# A nanobody on the basic face of an HNH domain

## The two partners

The target is an HNH domain-containing protein from Planctomycetota, possibly one domain of a longer chain. HNH domains are best known from nucleases. The binder is a nanobody, a single antibody domain that recognises its target mainly through three loops, CDR1, CDR2 and CDR3. Both chains are numbered sequentially from the first residue shown.

Target sequence: MECVKTVVEYSSLLPFQNMSKSDDCPENRCGLCGRTGVRTTAHHLIPRAVHRKRRFRERYGLEEMRRRKVDLCRLCHRAVHELIPSERELAENYSTITALLRHADIARHVAWAGKQKSR

Starting nanobody sequence: QVQLVESGGGVVQPGRSLRLSCAASGSINFLVDMGWYRQAPGKQRELVASIIAPTDDTNYADSVKGRFTISRDNSKNTMYLQMNSLKPEDTAVYYCYARALVGENVERAYTQNYWGQGTQVTVSS

Here is the predicted structure of the unmutated complex.
Amino acid sequence: MECVKTVVEYSSLLPFQNMSKSDDCPENRCGLCGRTGVRTTAHHLIPRAVHRKRRFRERYGLEEMRRRKVDLCRLCHRAVHELIPSERELAENYSTITALLRHADIARHVAWAGKQKSR
Amino acid sequence: QVQLVESGGGVVQPGRSLRLSCAASGSINFLVDMGWYRQAPGKQRELVASIIAPTDDTNYADSVKGRFTISRDNSKNTMYLQMNSLKPEDTAVYYCYARALVGENVERAYTQNYWGQGTQVTVSS
């Protein structure tokens, strides 16, 4: 399976063509489970809900909080919020992929998700 | 960059044992899980055994439970598959895999999947 590099090029040239994701394109990688060729959405590792809080602004800085994002597939994005529903807890203790993977339930989910077919 | 190298395959008679090794090289920030897949001629690749590094949870295919044991040596970045009571149905190419964090620092690390090139196991009279 080849990555379709034209995905980048078509986005500038095809006004009405929706381009389905490339199943094996490295550019479409989940930052948590590592699957490629999946749709991803941006996850704020420090959730936007805490960006106004003085405590987190002093700890991270506003620019870092805005910049600290990772692309996650649907399975992983849902799992992060289901397993760690508190945005404060995410910001306090799980603000990196490394920290997320030390959470036992997250690690179990990721091992499972990484073995699923790309859909 | 991480590289995985399998070894220990070969030709053995039914009922005998083999031990496969998978050595990981390169910079690994954090290991998520690792394990073994196999693929027999004309069949789809299937999971044989896996271990989740943070929890040490193991998982085995039903066809190998009780006969195969996955283990690892953290000091050597090496994983093993002990295969006892081998049957002709175990004949396949065995691939190790690893899922690991890579990246220059903890704040920017992301998960990536790695595969070995495979080692042949043949169980035959």
């Amino acid at each position: 399976m080849e990555c379709v590099k034209t995905v980048v090029e078509y986005s500038s040239l095809l006004p009405f063509q929706n381009m389905s994701k490339s199943d094996d394109c490295p550019e479409n990688r989940c930052g948590l489970c590592g699957r490629t060729g999946v749709r991803t959405t941006a996850h704020h590792l420090i959730p936007r809900a805490v960006h106004r809080k003085r405590r987190f602004r002093e700890r991270y800085g506003l620019e870092e909080m805005r910049r600290r994002k990772v692309d996650l597939c649907r399975l992983c994005h849902r799992a992060v919020h289901e397993l760690i529903p508190s945005e404060r807890e995410l910001a306090e203790n799980y603000s990196t992929i490394t920290a997320l993977l030390r959470h036992a339930d997250i690690a179990r989910h990721v091992a499972w998700a990484g073995k699923q077919k790309s859909r | 960059q991480v590289q995985l190298v399998e070894s220990g395959g070969g030709v053995v008679q039914p009922g005998r044992s083999l031990r496969l090794s998978c050595a990981a090289s390169g910079s690994i920030n954090f290991l998520v899980d690792m394990g073994w897949y196999r693929q027999a001629p004309g069949k789809q690749r299937e999971l044989v055994a896996s271990i989740i590094a943070p929890t040490d949870d193991t998982n085995y295919a039903d066809s190998v439970k009780g006969r195969f044991t996955i283990s690892r040596d953290n000091s050597k970045n090496t994983m093993y598959l002990q295969m006892n009571s081998l049957k002709p149905e175990d004949t396949a190419v065995y691939y190790c895999y690893a899922r690991a964090l890579v990246g220059e620092n903890v704040e920017r690390a992301y998960t990536q999947n790695y595969w070995g090139q495979g080692t042949q196991v043949t169980v035959s009279s």

Every structure and every binding effect described here is computed; none has been measured in a laboratory.

## The site

The modelled site has two main parts. One is a helical stretch of the target running from I97 to K115, which offers small residues such as A104, A107 and A111 among the basic side chains R102, R108 and K115. The other is a loop from R29 to R35, with the short strand residues V70 and D71 and the helix residues E64 and R67 nearby. Positive charge is plentiful, and acidic groups are few.

In the starting model, CDR1 and CDR2 of the binder lie on the helical stretch, while the long CDR3 touches both parts. Each round below changes the best design so far, called the incumbent.

## The CDR2 rim and the long CDR3 loop

Round 1 tests T55→W in CDR2. T55→W, compared with the incumbent, is predicted to preserve affinity for the target, so the starting design stays in place. T55 touches the target's A104, and W55 reaches both A104 and A107. Meanwhile the binder's I52 and P54 lose their contacts with A107. The larger aromatic ring probably takes over surface that its neighbours already covered, leaving little net gain.

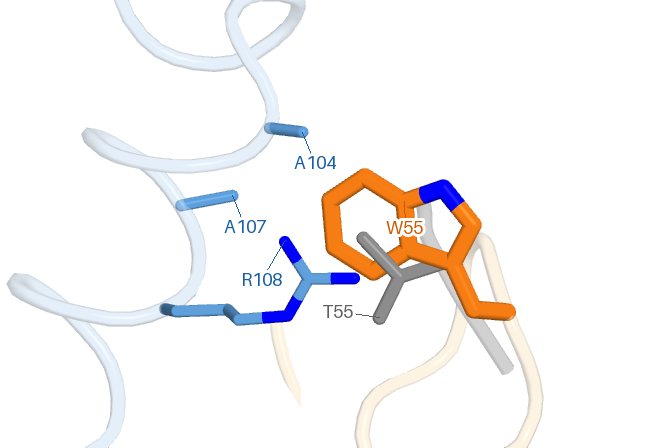
Close-up of T55→W, with the old side chain in gray, the new one in orange and the target's A104, A107 and R108 in blue. Here and below, any dashes link polar atoms that lie close in one sampled model; only those that persist from model to model count as bonds in the text.

Round 2 turns to CDR3 with A109→S. Put simply, A109→S is predicted to make this binder stick to the target just as before, and the incumbent is unchanged. A109 makes only marginal contact with the target's I97 and T98, and S109 keeps only a slight touch on I97. A small side chain replaces another at a place where little is at stake, which probably explains the flat result.

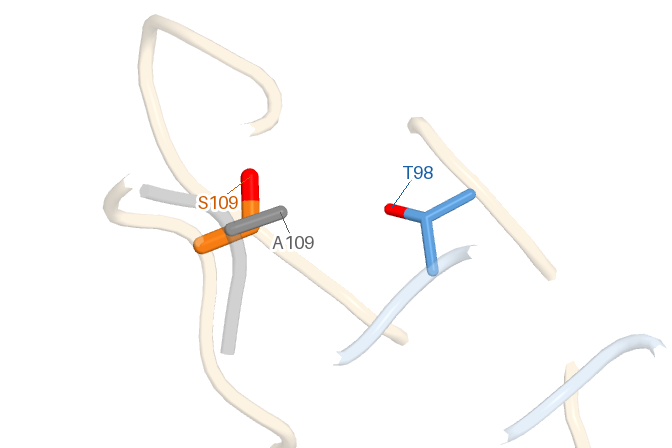
Close-up of A109→S beside the target's T98.

Round 3 replaces a basic residue of CDR3, R99→V. The R99→V substitution is predicted to reduce affinity for the target sharply, and it is not carried forward. The side chain of R99 hydrogen-bonds to the backbone of the target's C33 and G114 and also packs against both, despite sitting near the like-charged K115. V99 cannot be placed with confidence. Valine has no polar side-chain group with which to replace those hydrogen bonds, a likely reason for the loss.

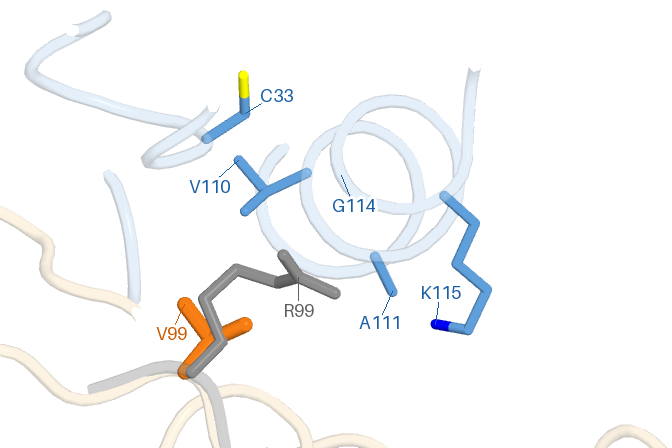
Close-up of R99→V with the target's C33, V110, A111, G114 and K115.

Round 4 tests T111→N, also in CDR3. T111→N, compared with the incumbent, is predicted to reduce affinity for the target, so the starting design remains the reference. T111 pairs backbone to backbone with the target's G31, while its side chain hydrogen-bonds to the backbone of G31 and L32. It also packs against L32, C33 and G34. The model gives no reliable placement for N111. Asparagine is polar too, so polarity alone is apparently not enough here.

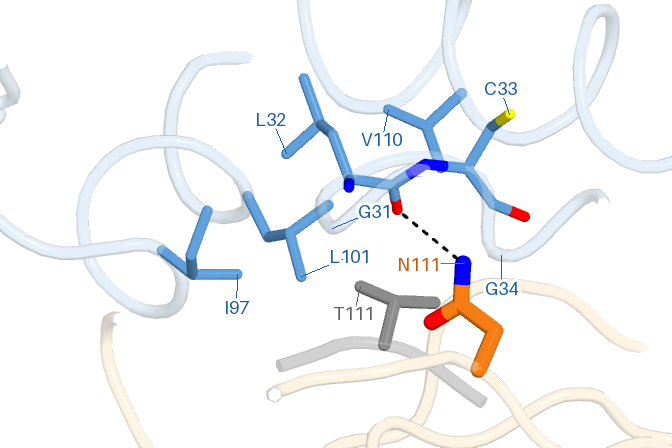
Close-up of T111→N with the target's G31, L32, C33, G34, I97, L101 and V110.

Round 5 puts a charge in place of a greasy side chain of CDR3, L101→R. Put simply, L101→R is predicted to make this binder stick to the target far less tightly, and it is dropped. The binder's L101 packs on the target's I97, T98 and its own, separate L101. The position of R101 is uncertain in the model. A long, charged side chain is probably a poor replacement for leucine against the largely nonpolar I97 and L101.

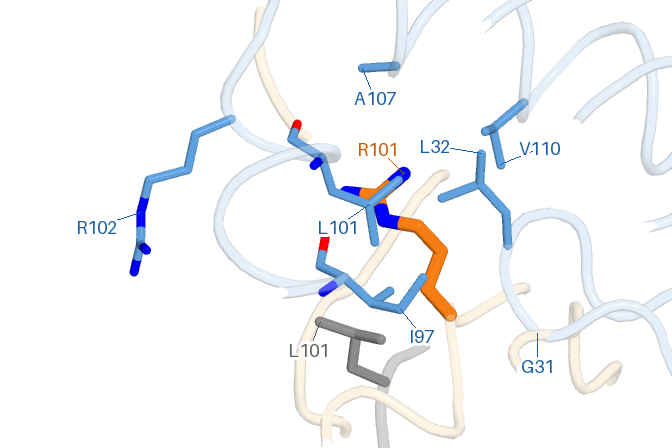
Close-up of L101→R, laid onto the incumbent's pose, with the target's G31, L32, I97, L101, R102, A107 and V110.

Round 6 tests R108→W, further along CDR3. The R108→W substitution is predicted to be neutral with respect to affinity for the target, and the incumbent stands. The binder's R108 forms a salt bridge with the target's E64 but lies close to the like-charged R67 and R68. W108 gives up the salt bridge and packs on those two arginines instead. Losing an attraction while easing a repulsion may roughly cancel out.

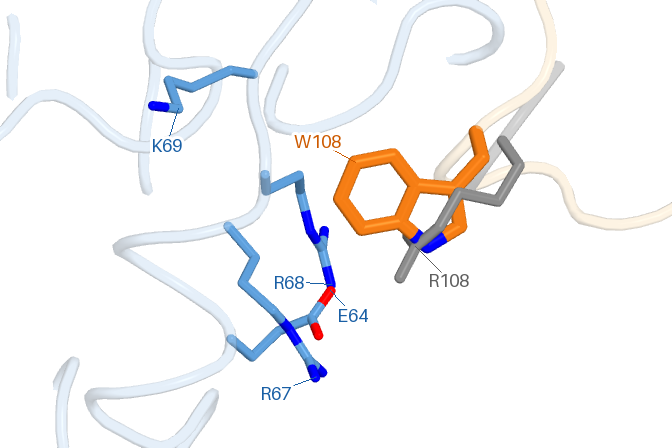
Close-up of R108→W with the target's E64, R67, R68 and K69.

## CDR2, CDR1 and the K115 end of the helix

Round 7 combines three substitutions: I52→K in CDR2, with Y97→F and A109→Y in CDR3. Together, compared with the incumbent, they are predicted to reduce affinity for the target severely, and none is kept. I52 packs on the target's A107, R108 and A111, Y97 hydrogen-bonds to K115, and A109 has only marginal contacts. None of the three new side chains is placed confidently. K52 would bring positive charge towards a basic surface, and F97 lacks the hydroxyl of tyrosine; either could contribute, but the round cannot divide the blame.

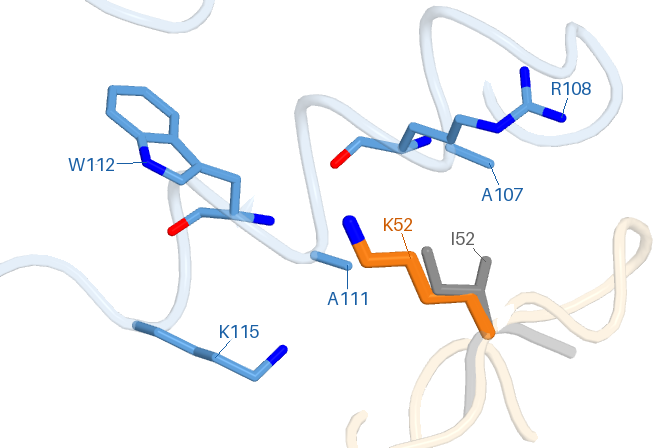
Close-up of I52→K, laid onto the incumbent's pose, with the target's A107, R108, A111, W112 and K115.

Round 8 tests P54→Q in CDR2. Put simply, P54→Q is predicted to make this binder stick to the target more tightly, and the design carrying Q54 becomes the new incumbent. P54 packs on the target's A107. Q54 instead packs on R102, and its side chain hydrogen-bonds to the backbone of the target's L101. Proline's side chain cannot form such a bond, so the added polar contact plausibly accounts for the gain.

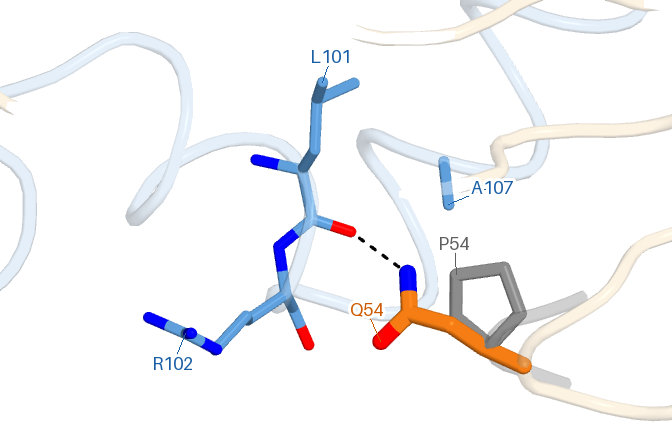
Close-up of P54→Q with the target's L101, R102 and A107.

Round 9 removes an acid from CDR1, D33→S. The D33→S substitution is predicted to reduce affinity for the target sharply, and the Q54 design remains the incumbent. D33 forms a salt bridge with the target's K115 and packs on A111. S33 has no dependable position in the model. Serine is polar but uncharged, so it cannot replace the salt bridge, the likeliest source of the loss.

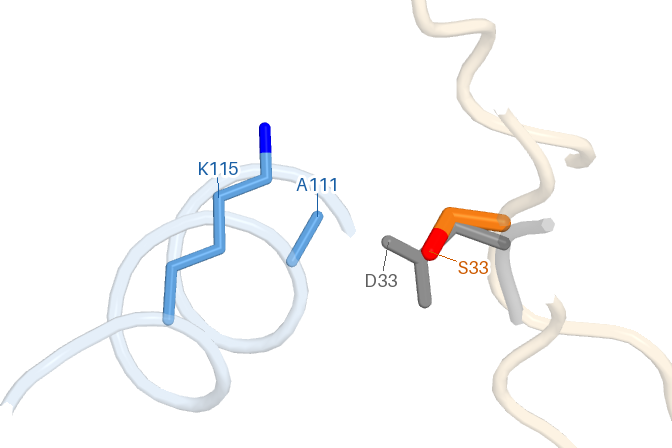
Close-up of D33→S with the target's A111 and K115.

## The far arm of CDR3 and its neighbours

Round 10 tests Q112→Y in CDR3. Q112→Y, compared with the incumbent, is predicted to enhance affinity for the target, and Y112 is carried forward alongside Q54. Q112 has no steady contact with the target, whereas Y112 packs on R29. The neighbouring Y110 leaves R29 and packs on V70 and I97 instead. An aromatic ring often sits well against an arginine, so the new contact probably helps, perhaps with the shift of Y110.

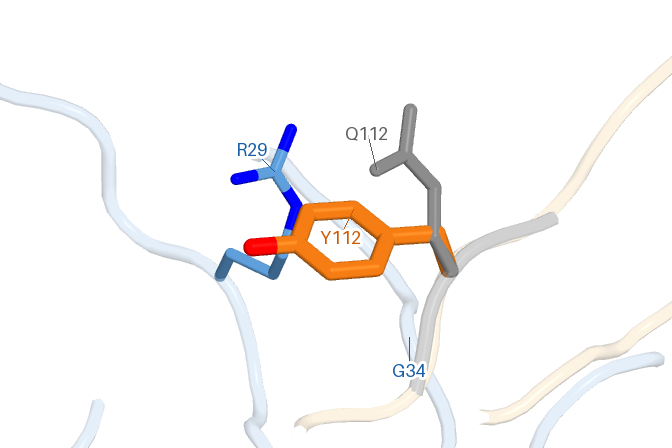
Close-up of Q112→Y with the target's R29 and G34.

Round 11 tests the next residue, N113→H. Put simply, N113→H is predicted to make this binder stick to the target far less tightly, and N113 is retained. The side chain of N113 hydrogen-bonds to the backbone of the target's G34 and packs there. H113 bonds to the backbone of C33 instead and still packs on G34. The binder also shifts: D33 loses its packing on A111, and R99 loses its hydrogen bond to the backbone of C33. Those losses may matter, though contacts gained in CDR1 and CDR2 leave the size of the drop poorly explained.

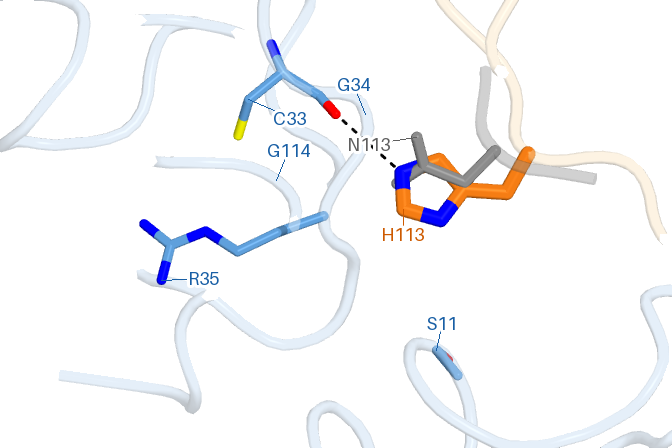
Close-up of N113→H with the target's S11, C33, G34, R35 and G114.

Round 12 returns to T111 with a nonpolar side chain, T111→V. The T111→V substitution is predicted to reduce affinity for the target severely, and the incumbent keeps its threonine. V111 preserves the backbone pairing with the target's G31 and the packing on L32. It loses the side-chain hydrogen bonds to the backbone of G31 and L32, along with the packing on C33. Valine is close to threonine in size but has no hydroxyl, so the missing hydrogen bonds are the probable cause.

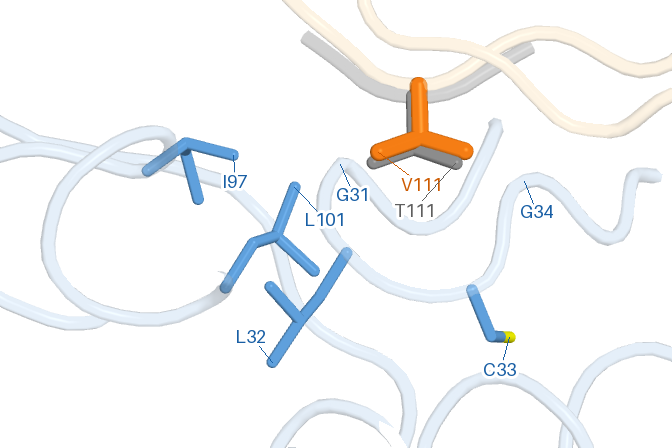
Close-up of T111→V with the target's G31, L32, C33, G34, I97 and L101.

Round 13 moves to CDR1 with N29→L. N29→L, compared with the incumbent, is predicted to reduce affinity for the target, so N29 stays. Neither N29 nor L29 makes a steady contact with the target. Elsewhere, E107 gains a salt bridge with R68 but comes close to the like-charged E64, and Y110 loses its packing on I97. These mixed changes do not clearly explain the result.

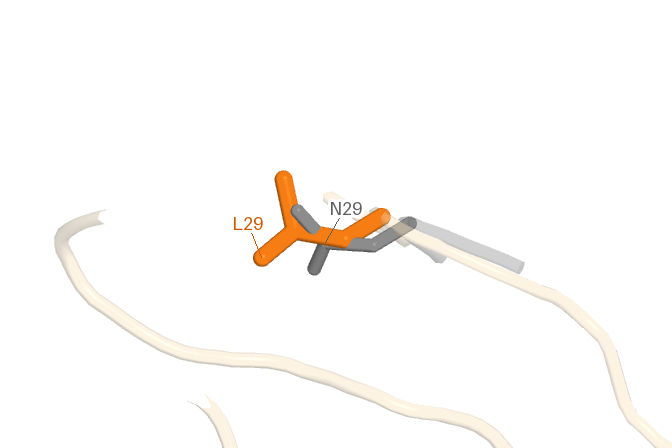
Close-up of N29→L, where no target residue is close enough to be drawn.

Round 14 changes three CDR3 residues together: Y97→H, A109→I and Y110→Q. Put simply, the trio is predicted to make this binder stick to the target far less tightly, and all three are set aside. H97 loses the hydrogen bond to K115, I109 still has only marginal contacts, and Q110 packs on R29 rather than on G31, V70 and I97. The binder shifts, and D33 loses both its salt bridge with K115 and its packing on A111. The weakened hold on K115 probably contributes, but no single substitution can be blamed.

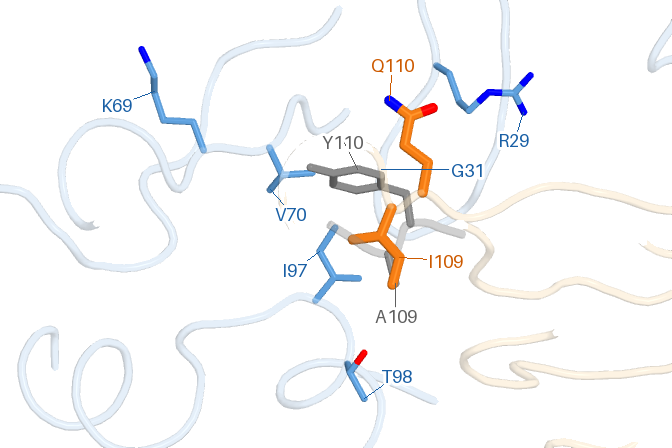
Close-up of Y110→Q and A109→I with the target's R29, G31, K69, V70, I97 and T98.

Round 15 examines Y110 alone, with Y110→D. The Y110→D substitution is predicted to reduce affinity for the target, and the incumbent holds. D110 gains a salt bridge with R29 and keeps its packing on G31, but it gives up V70 and I97. The small, charged side chain probably cannot replace tyrosine's broad contact with those nonpolar residues, even with a favourable charge pair.

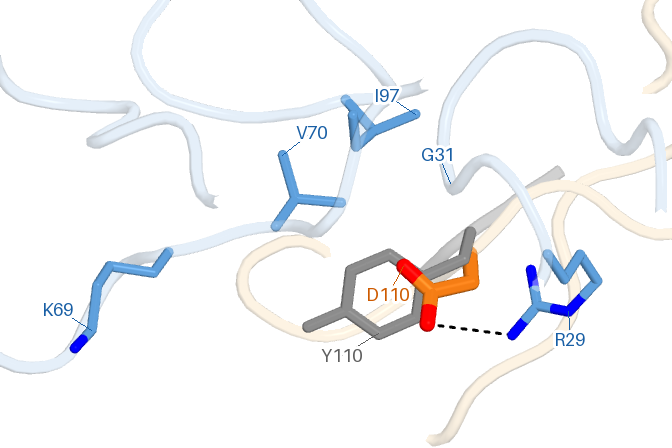
Close-up of Y110→D with the target's R29, G31, K69, V70 and I97.

## Across all three loops

Round 16 combines N29→L in CDR1, A53→S in CDR2 and N113→H in CDR3. Together, compared with the incumbent, they are predicted to enhance affinity for the target, and the triple variant becomes the new incumbent. L29 and S53 make no steady contact with the target. H113 hydrogen-bonds to the backbone of C33 and packs on G34, R35 and G114, a wider footprint than N113 has. T55 also gains packing on A104 and R108. Yet N29→L and N113→H were each predicted to be harmful alone, and A53→S has not been tested by itself. The benefit therefore belongs to the combination, and the contacts do not show why it works.

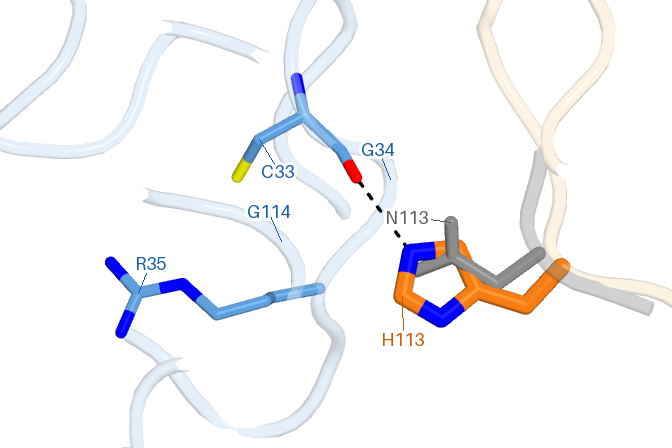
Close-up of N113→H in the triple variant, with the target's C33, G34, R35 and G114.

Round 17 removes the acid of CDR2, D57→A. Put simply, D57→A is predicted to make this binder stick to the target far less tightly, and D57 is kept. D57 forms a salt bridge with the target's R108, while A57 cannot be positioned with confidence. Alanine carries no charge, so losing the salt bridge is the likely cause.

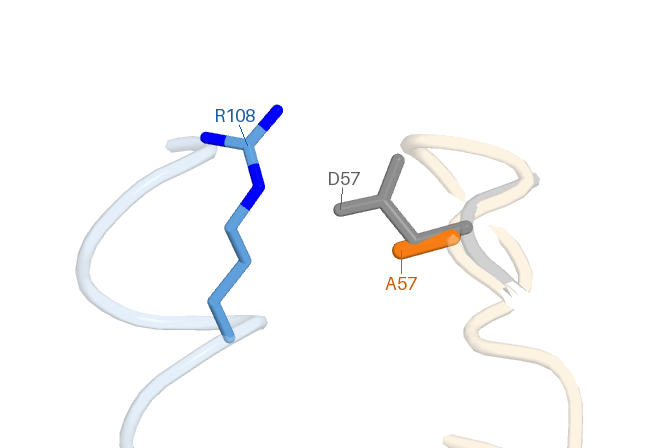
Close-up of D57→A, laid onto the incumbent's pose, with the target's R108.

Round 18 makes a subtler change at the binder's L101, L101→I. The L101→I substitution is predicted to reduce affinity for the target sharply, and leucine stays. I101 still packs on the target's I97 and L101 but loses T98, and Y110 loses its packing on C30. The two side chains are equally nonpolar and similar in size, so their different shapes may matter, although the lost contacts seem modest for so large a drop.

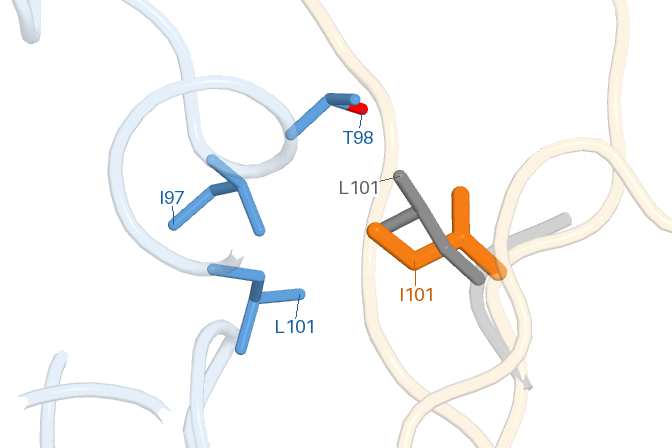
Close-up of L101→I, with the old binder laid onto the new pose and the target's I97, T98 and L101.

## The finished interface

The best design overall is the one from round 16. It carries N29→L, A53→S, P54→Q, Q112→Y and N113→H, and is predicted to bind far better than the starting nanobody.

Final nanobody sequence: QVQLVESGGGVVQPGRSLRLSCAASGSILFLVDMGWYRQAPGKQRELVASIISQTDDTNYADSVKGRFTISRDNSKNTMYLQMNSLKPEDTAVYYCYARALVGENVERAYTYHYWGQGTQVTVSS

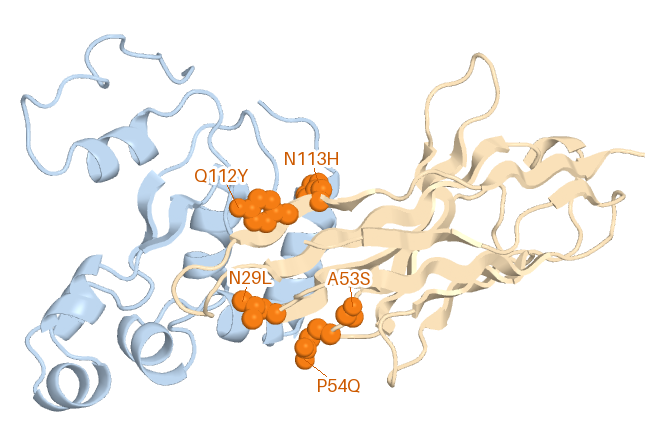
The whole final complex, with the target in pale blue, the binder in pale orange and the side chains that differ from the start as orange spheres.

## What this target wants from a binder

The predictions favor acids facing the basic helix. D33 opposite K115 and D57 opposite R108 look essential, since an uncharged replacement at either is costly. Positive charge is not excluded, however: R99 does valuable work through hydrogen bonds to the target's backbone, while R108 of the binder can become tryptophan with little predicted effect.

Position 101 of the binder calls for leucine; neither arginine nor even isoleucine serves. Position 111 calls for threonine, whose side chain bonds to the backbone of the target's loop, and neither asparagine nor valine replaces it. Tyrosine suits position 110, where aspartate falls short despite its salt bridge, and position 112, where it covers R29. Glutamine at position 54 adds a useful polar contact on the helix.

Some lessons remain tentative. I52 and Y97 have sensible contacts, but they were changed only in combinations. Histidine at position 113 is favored only alongside L29 and S53, so it should not be borrowed alone. Positions 55 and 109 tolerate the single changes tried and offer little obvious leverage. Above all, the predictions advise against giving up an established salt bridge or backbone hydrogen bond unless the new side chain brings contacts of comparable worth.